# Side-chain changes in a nanobody modelled against a DUF1883 protein

## The starting design

The starting design is a nanobody that meets its target, a DUF1883 domain-containing protein from Morganellaceae, through CDR2 and CDR3. All structures and binding outcomes here are model predictions, not laboratory measurements. Residues are numbered sequentially along each chain, not by an antibody scheme.

Target: MPSVSHVLTREYLESETTLSITCSHQTNVLVMDDENYAAFKNDEPYDWIGGFSSVFPVRITVSTPGYWNIVFSLPDTLSSSEFDYVINKR

Starting nanobody: QVQLQESGGGLVQAGGSLRLTCALSERISNVKMMGWFRQPPGKEREFVASLYVSTGRAHYTDSVKGRFTISRDNAENTLYLQMNSLKTEDTAVYYCAADSRHGPLDPLWVDYWGQGTQVTVSS

A model of the two together, with the target as the first chain:
Amino acid sequence: MPSVSHVLTREYLESETTLSITCSHQTNVLVMDDENYAAFKNDEPYDWIGGFSSVFPVRITVSTPGYWNIVFSLPDTLSSSEFDYVINKR
Amino acid sequence: QVQLQESGGGLVQAGGSLRLTCALSERISNVKMMGWFRQPPGKEREFVASLYVSTGRAHYTDSVKGRFTISRDNAENTLYLQMNSLKTEDTAVYYCAADSRHGPLDPLWVDYWGQGTQVTVSS
């Protein structure tokens, strides 16, 4: 089953890490654990932190340490090669 | 063509309550998410609440958590927004939205929008 067009980076984050994220385009900026990322890829219901943003930087705080998936879901009209982002951790 | 029709808006004093209703003109078999956006005077449309059609699991913007409840009547093809403890900053045109994708409603690719209903909260 084809997945939603997206860009992924997976990172270990310590408790109470705040991500400051800037993107080249308006997009969904989503942070989720591995279980929810699997559901995202399988077109099943999933939970996320964040959402759509047209204003940057976006600040997202995780309260639980561990590996997190940072997902930028892209509209059909935008190729992943045309999308850029910068993530800063605090 | 599928139409979403909002109702239930009006003038209410701060601390009051309103219940918004969004009726779909016909059943949409592939809708995964339904929700509400609002556009305050002089501002861009902003996310308020959404739910998964399949599970009823809801998501809220921080400023409405604990005050607003989104729900759906499966049999009547109707979405609701119960708004309690209203504040003047809740004044906006409220829009119903429905989309065929899981995850957050994206105002750039929402499949269906309603026409909007005005909510005005006076002090």
């Amino acid at each position: 089953m084809p997945s939603v067009s997206h860009v992924l980076t997976r990172e270990y984050l310590e408790s109470e890490t705040t991500l400051s994220i800037t993107c080249s385009h308006q997009t969904n900026v989503l942070v989720m654990d591995d279980e929810n990322y699997a559901a995202f890829k399988n077109d099943e219901p999933y939970d996320w932190i964040g959402g759509f943003s047209s204003v940057f930087p976006v600040r997202i705080t995780v309260s639980t340490p561990g590996y997190w998936n940072i997902v930028f879901s892209l509209p059909d009209t935008l190729s992943s090669s045309e999308f850029d982002y910068v993530i800063n951790k605090r | 063509q599928v139409q979403l029709q909002e109702s239930g808006g009006g003038l209410v004093q701060a601390g009051g309550s309103l219940r918004l209703t969004c009726a779909l003109s016909e059943r949409i078999s592939n809708v995964k998410m339904m929700g509400w956006f609002r556009q305050p005077p002089g501002k861009e449309r902003e996310f308020v609440a959404s739910l998964y059609v399949s599970t009823g699991r809801a998501h809220y913007t921080d400023s409405v958590k604990g005050r607003f409840t989104i729900s759906r009547d499966n049999a009547e093809n109707t979405l609701y927004l119960q708004m309690n403890s209203l504040k003047t900053e809740d004044t906006a045109v409220y829009y119903c939205a429905a989309d065929s994708r899981h995850g957050p409603l994206d105002p750039l690719w929402v499949d269906y929008w309603g026409q909007g209903t005005q909510v005005t909260v006076s002090s």

In CDR2, Y52, R57 and H59 lie along the target's P45–W48 loop, where R57 pairs with D47. In CDR3, H102 meets target D43–Y46, and P104 sits against the strand residues N28 and L30. Binder D106, P107 and L108 gather around target F52, and W109 reaches target P75. This design is the first running best.

## P104V and P107Y

Binder P104 rests on target N28, L30, W48 and G51, and binder P107 on target F52. Replacing them with valine and tyrosine is predicted to weaken binding greatly. The mutant has no reliable pose. Losing both prolines may loosen CDR3, or the new side chains may not fit, but the two changes cannot be separated here.

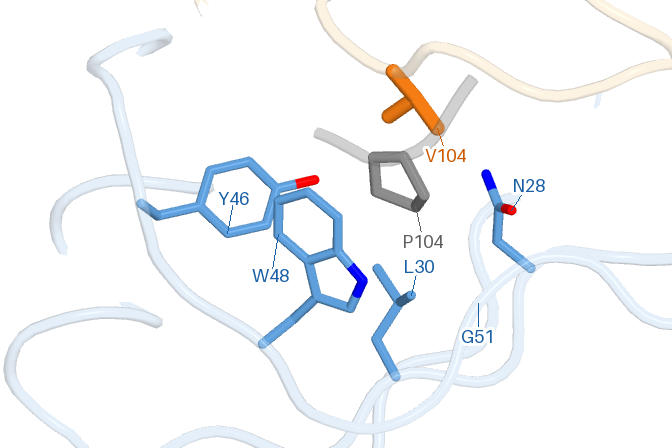
P104V laid onto the earlier pose near target N28, L30 and W48, with the old side chain gray, the new one orange and target residues blue. Throughout, dashed lines are the polar contacts of just the one model drawn; some don't hold up in repeat predictions, and the text doesn't count them.

## P104D

Aspartate alone replaces the binder proline facing target N28, L30, W48 and G51. This mutant comes out far behind in the prediction, again without a dependable pose. A carboxylate beside leucine and tryptophan would probably lose water without gaining a charged partner.

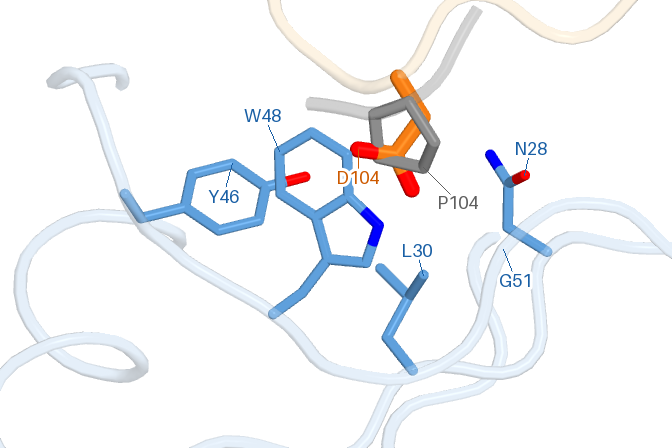
P104D laid onto the earlier pose, with target N28, L30, Y46, W48 and G51.

## D106N and W109N

Binder D106 lies against target F52, and W109 against target P75. With asparagine at both positions, the mutant is expected to be a stronger binder and becomes the running best.

N106 stays on F52, while N109 touches P75 and D76 and hydrogen-bonds to the D76 backbone. Binder R101 gains a salt bridge to target D76, and P104 gains a backbone hydrogen bond to target N28 and contact with Y46. CDR2 loses some packing on target Y46 and D47. Removing a negative charge and adding a hydrogen bond may both help on this acidic target, though neither change is tested alone.

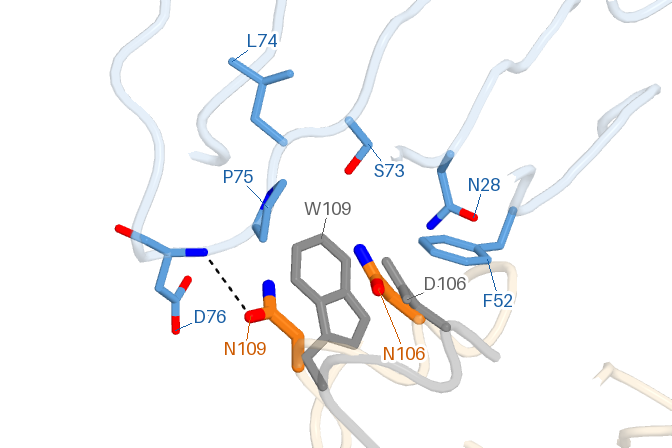
W109N and D106N with target F52, P75 and D76.

## Y52V and G103P

Binder Y52 packs against target P45 and W48 and hydrogen-bonds to the Y46 backbone, while G103 only grazes Y46 and W48. Valine and proline in their places put the mutant far behind in the prediction. No convincing pose emerges. Proline may forbid a backbone shape that glycine allows, but the loss of the tyrosine could also contribute.

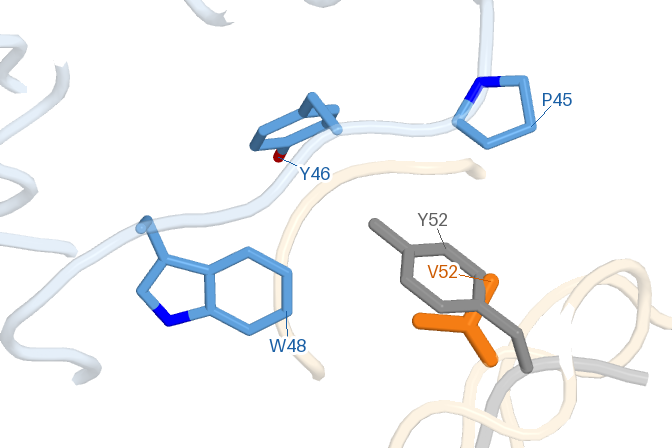
Y52V beside target P45, Y46 and W48.

## H102V

Binder H102 hydrogen-bonds to the side chain and backbone of target D43 and lies along D43–Y46. Valine leaves predicted binding about the same, so the histidine stays. V102 touches only D43 and Y46, which suggests that the histidine's hydrogen bonds add little net benefit.

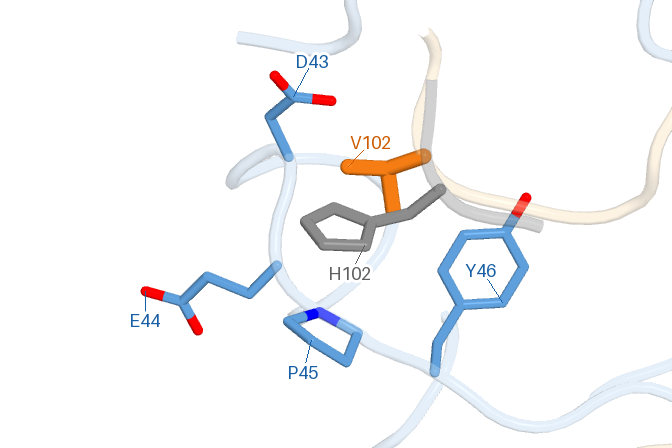
H102V against target D43, E44, P45 and Y46.

## P104A

Binder P104 now contacts target N28, L30, Y46 and W48, with a backbone hydrogen bond to N28. The alanine mutant comes out ahead in the prediction and is carried forward.

A104 still rests on L30 and W48, and its backbone now bonds to Y46 as well as N28. Binder H102 loses contact with target Y46. Alanine has the backbone NH that proline lacks, and its methyl group probably fits a tight, nonpolar site better than valine or aspartate would.

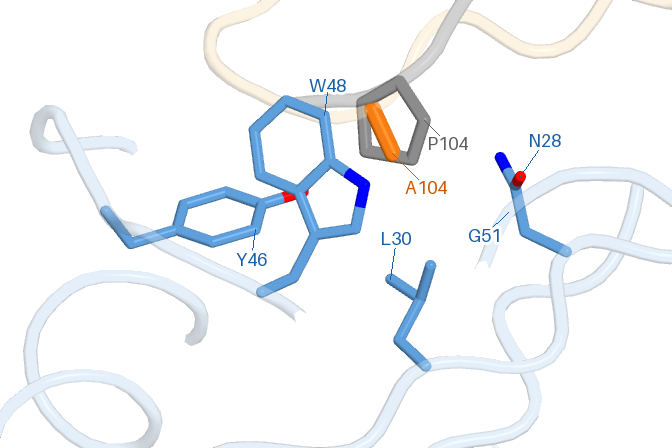
P104A among target N28, L30, Y46, W48 and G51.

## V31I

Binder V31, in CDR1, has no lasting contact with the target. Isoleucine makes no clear difference to predicted binding and is not kept. It also makes no lasting contact, so the added carbon apparently has nothing to engage.

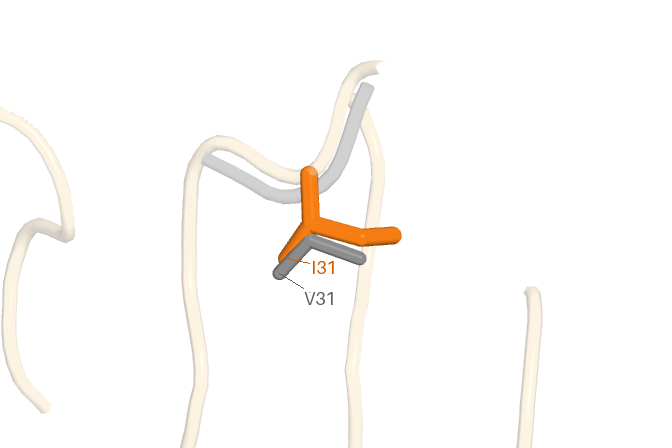
V31I, with no target residue close enough to be drawn.

## G103S

Serine replaces binder G103, which brushes target Y46 and W48. The change is predicted to weaken binding, and the glycine stays.

The S103 backbone hydrogen-bonds to target N28, binder K32 pairs with target D43, and CDR2 gains packing on target P45 and Y46. Binder L108, however, leaves target Q26. These contacts do not readily explain the outcome; the loop may need glycine's backbone freedom.

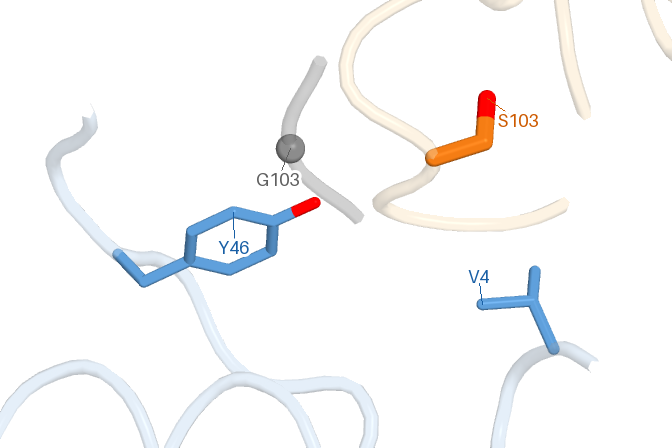
G103S near target V4 and Y46, with the old binder laid onto the new pose.

## P107Y

Binder P107, which rests on target F52, becomes tyrosine, this time alone. The mutant is expected to be a weaker binder and is set aside. Y107 still meets F52, and binder N106 gains a hydrogen bond to the target S73 backbone. Since no contact is lost, the cost may lie in giving up proline's restraint on the loop.

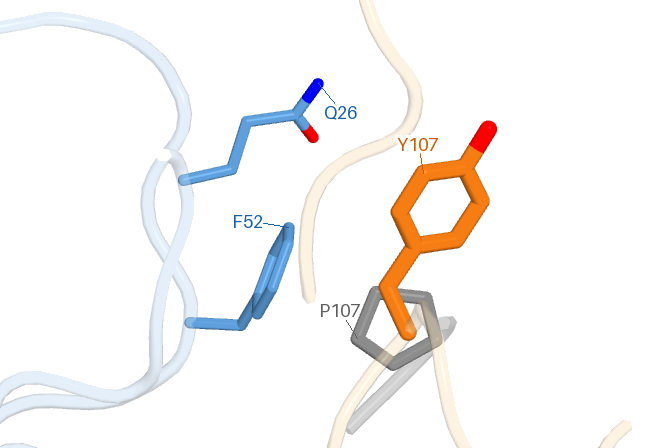
P107Y beside target Q26 and F52.

## H102V with A104 in place

In the running best, binder H102 hydrogen-bonds to target D43 and packs along D43–P45. Valine is now predicted to strengthen binding, and this mutant takes over as the running best.

V102 touches D43, E44 and Y46, restoring the Y46 contact that histidine lost with P104A. That may explain why a previously neutral change helps here: its value appears to depend on the neighbouring residue.

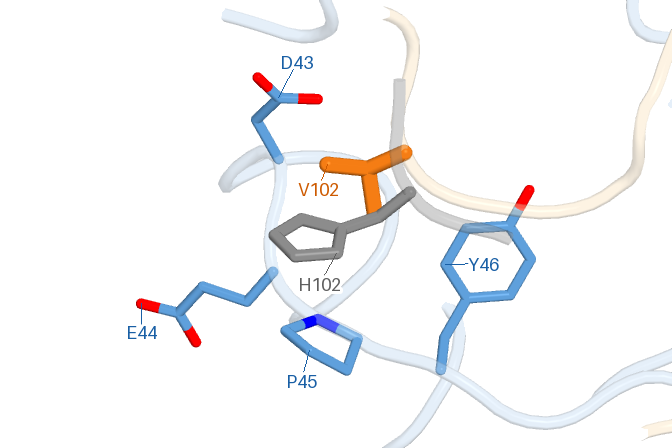
H102V in the A104 design, with target D43, E44, P45 and Y46.

## Y52S and T55E

Binder Y52 contacts target P45, W48 and the Y46 backbone, whereas T55 has no regular partner. With serine and glutamate, the mutant comes out about level in the prediction and is not kept.

S52 loses steady contact, and binder A104 loses its bond to target N28. Meanwhile E55 reaches target P45, and binder H59 hydrogen-bonds to target D47. These gains may offset the losses, so the tyrosine appears replaceable in this setting.

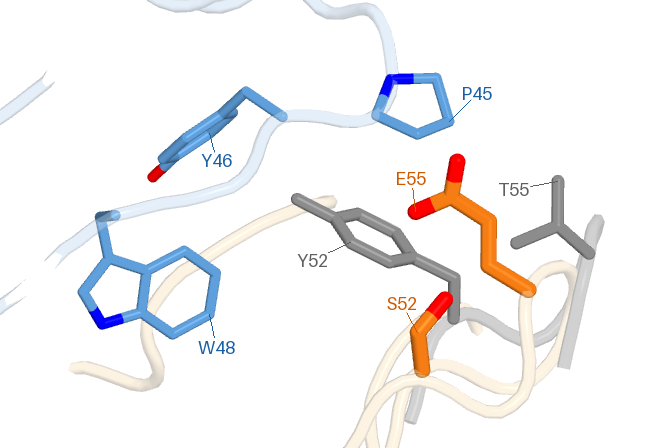
Y52S and T55E near target P45, Y46 and W48.

## Y52W and R57L

Tryptophan replaces binder Y52 at target P45, Y46 and W48, and leucine replaces R57, the salt-bridge partner of target D47. Together they are predicted to weaken binding greatly, and both are dropped.

W52 keeps the Y46 backbone bond but lies on E44–Y46, away from W48, while L57 only skims Y46. Binder V102 loses target E44, although binder E44, T55 and H59 gain contacts with target Q26, P45 and D47, respectively. The larger ring may disturb the fit, but its effect is not isolated.

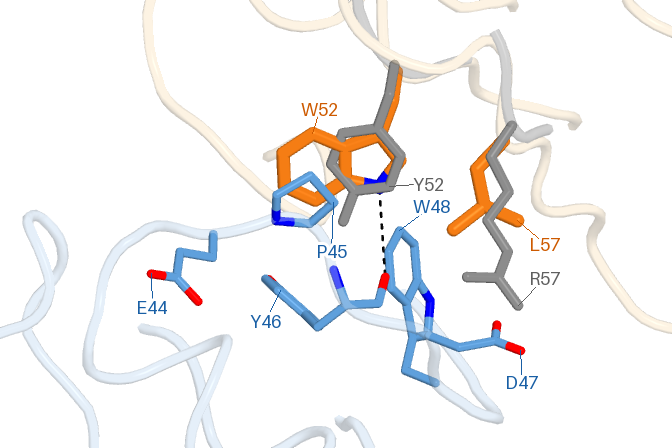
Y52W and R57L along target E44, P45, Y46, D47 and W48.

## R57Y

Tyrosine replaces binder R57, which pairs with target D47. Predicted binding is essentially unchanged, and the running best stands. Both Y57 and binder H59 now pack against D47 and hydrogen-bond to it, so neutral partners seem able to substitute for the salt bridge.

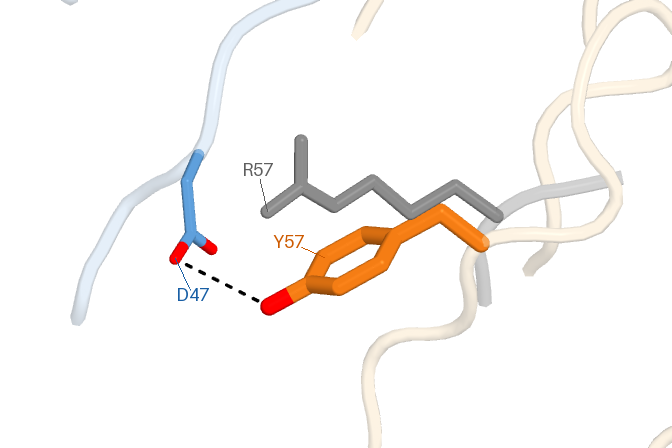
R57Y beside target D47.

## R101K and V102I

Binder R101 forms a salt bridge with target D76, and V102 touches target D43, E44 and Y46. The lysine and isoleucine mutant is expected to bind about as well as the running best and is not adopted.

K101 leaves D76 and grazes target S3 and V4, while I102 keeps D43 and Y46. Binder H59 gains target D47 but loses its bond to the W48 backbone. Both changes may be tolerated, or their effects may cancel.

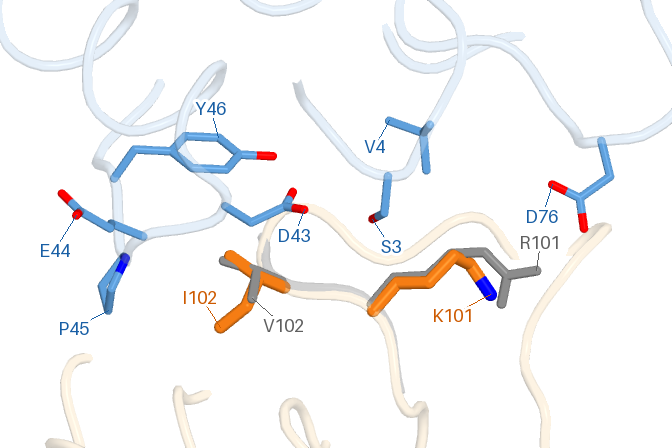
V102I and R101K with target S3, V4, D43, E44, Y46 and D76.

## R57L and R101K

Binder R57 and R101, paired with target D47 and D76 respectively, become leucine and lysine. The mutant comes out ahead in the prediction, and both changes enter the running best.

Both salt bridges disappear: L57 skims target Y46, and K101 skims target S3 and V4. Binder H59 packs against D47 and hydrogen-bonds to it, but similar contacts arose in neutral mutants, so the gain is not fully explained. Exposed salt bridges often contribute little because water competes for the charges. The result also points to Y52W as the likelier cause of the earlier setback with R57L.

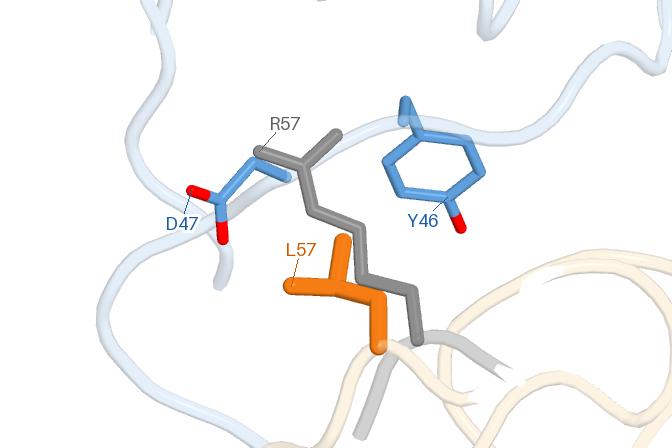
R57L near target Y46 and D47.

## V102R

Binder V102, now against target D43 and E44, becomes arginine. This mutant is expected to be a much weaker binder, and valine stays.

R102 forms a salt bridge with D43, hydrogen-bonds to its backbone and lies on E44 and P45. These favourable-looking contacts do not account for the result. Confining a long, charged side chain here may cost more than the pairing returns.

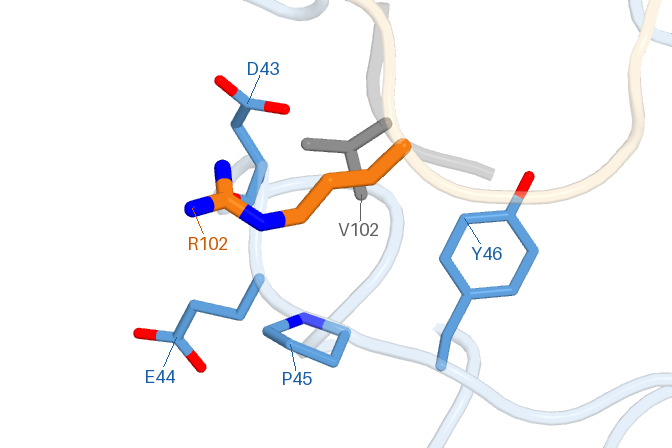
V102R against target D43, E44, P45 and Y46.

## The final design

The overall best carries R57L, R101K, H102V, P104A, D106N and W109N. It comes out far ahead of the start in the prediction, with a confidently modelled interface.

Final nanobody: QVQLQESGGGLVQAGGSLRLTCALSERISNVKMMGWFRQPPGKEREFVASLYVSTGLAHYTDSVKGRFTISRDNAENTLYLQMNSLKTEDTAVYYCAADSKVGALNPLNVDYWGQGTQVTVSS

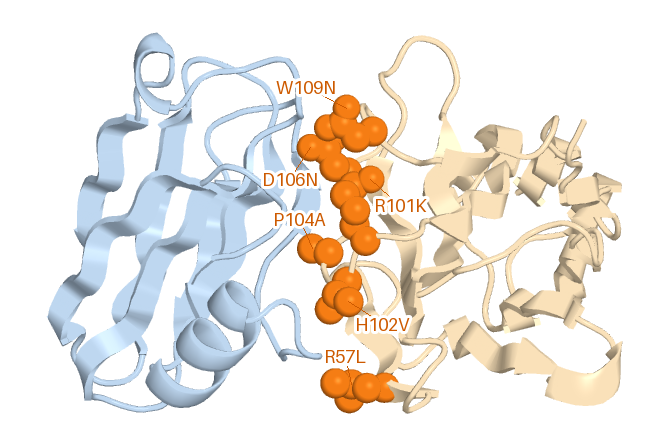
The final complex, with the target pale blue, the binder pale orange and side chains that differ from the start as orange spheres.

## What this target wants from a binder

The predictions favor a CDR3 that fits closely between the target's strands and its D43–W48 loop. A small, nonpolar alanine at binder position 104 rests on target L30 and W48 while its backbone bonds to N28 and Y46; the L105 backbone also bonds to N28. With A104 present, compact valine is favored at 102, against target D43 and E44. Glycine is preferred at 103 and proline at 107. Binder P107 and L108 cover target F52, and asparagines at 106 and 109, favored as a pair, extend the interface to target P75 and D76.

In CDR2, binder Y52 and H59 hold the target's P45–W48 stretch through ring packing and hydrogen bonds, although serine at 52 is tolerated alongside E55. The framework's E44 adds contact with target S54.

The predictions disfavor aspartate at 104, arginine at 102, serine at 103 and tyrosine at 107. Valine at 104, proline at 103, and valine or tryptophan at 52 are suspect, but appear only in paired changes. Although the target surface is acidic, the modelled interface needs no salt bridge to D43, D47 or D76, and appears to gain more from snug packing and backbone hydrogen bonds.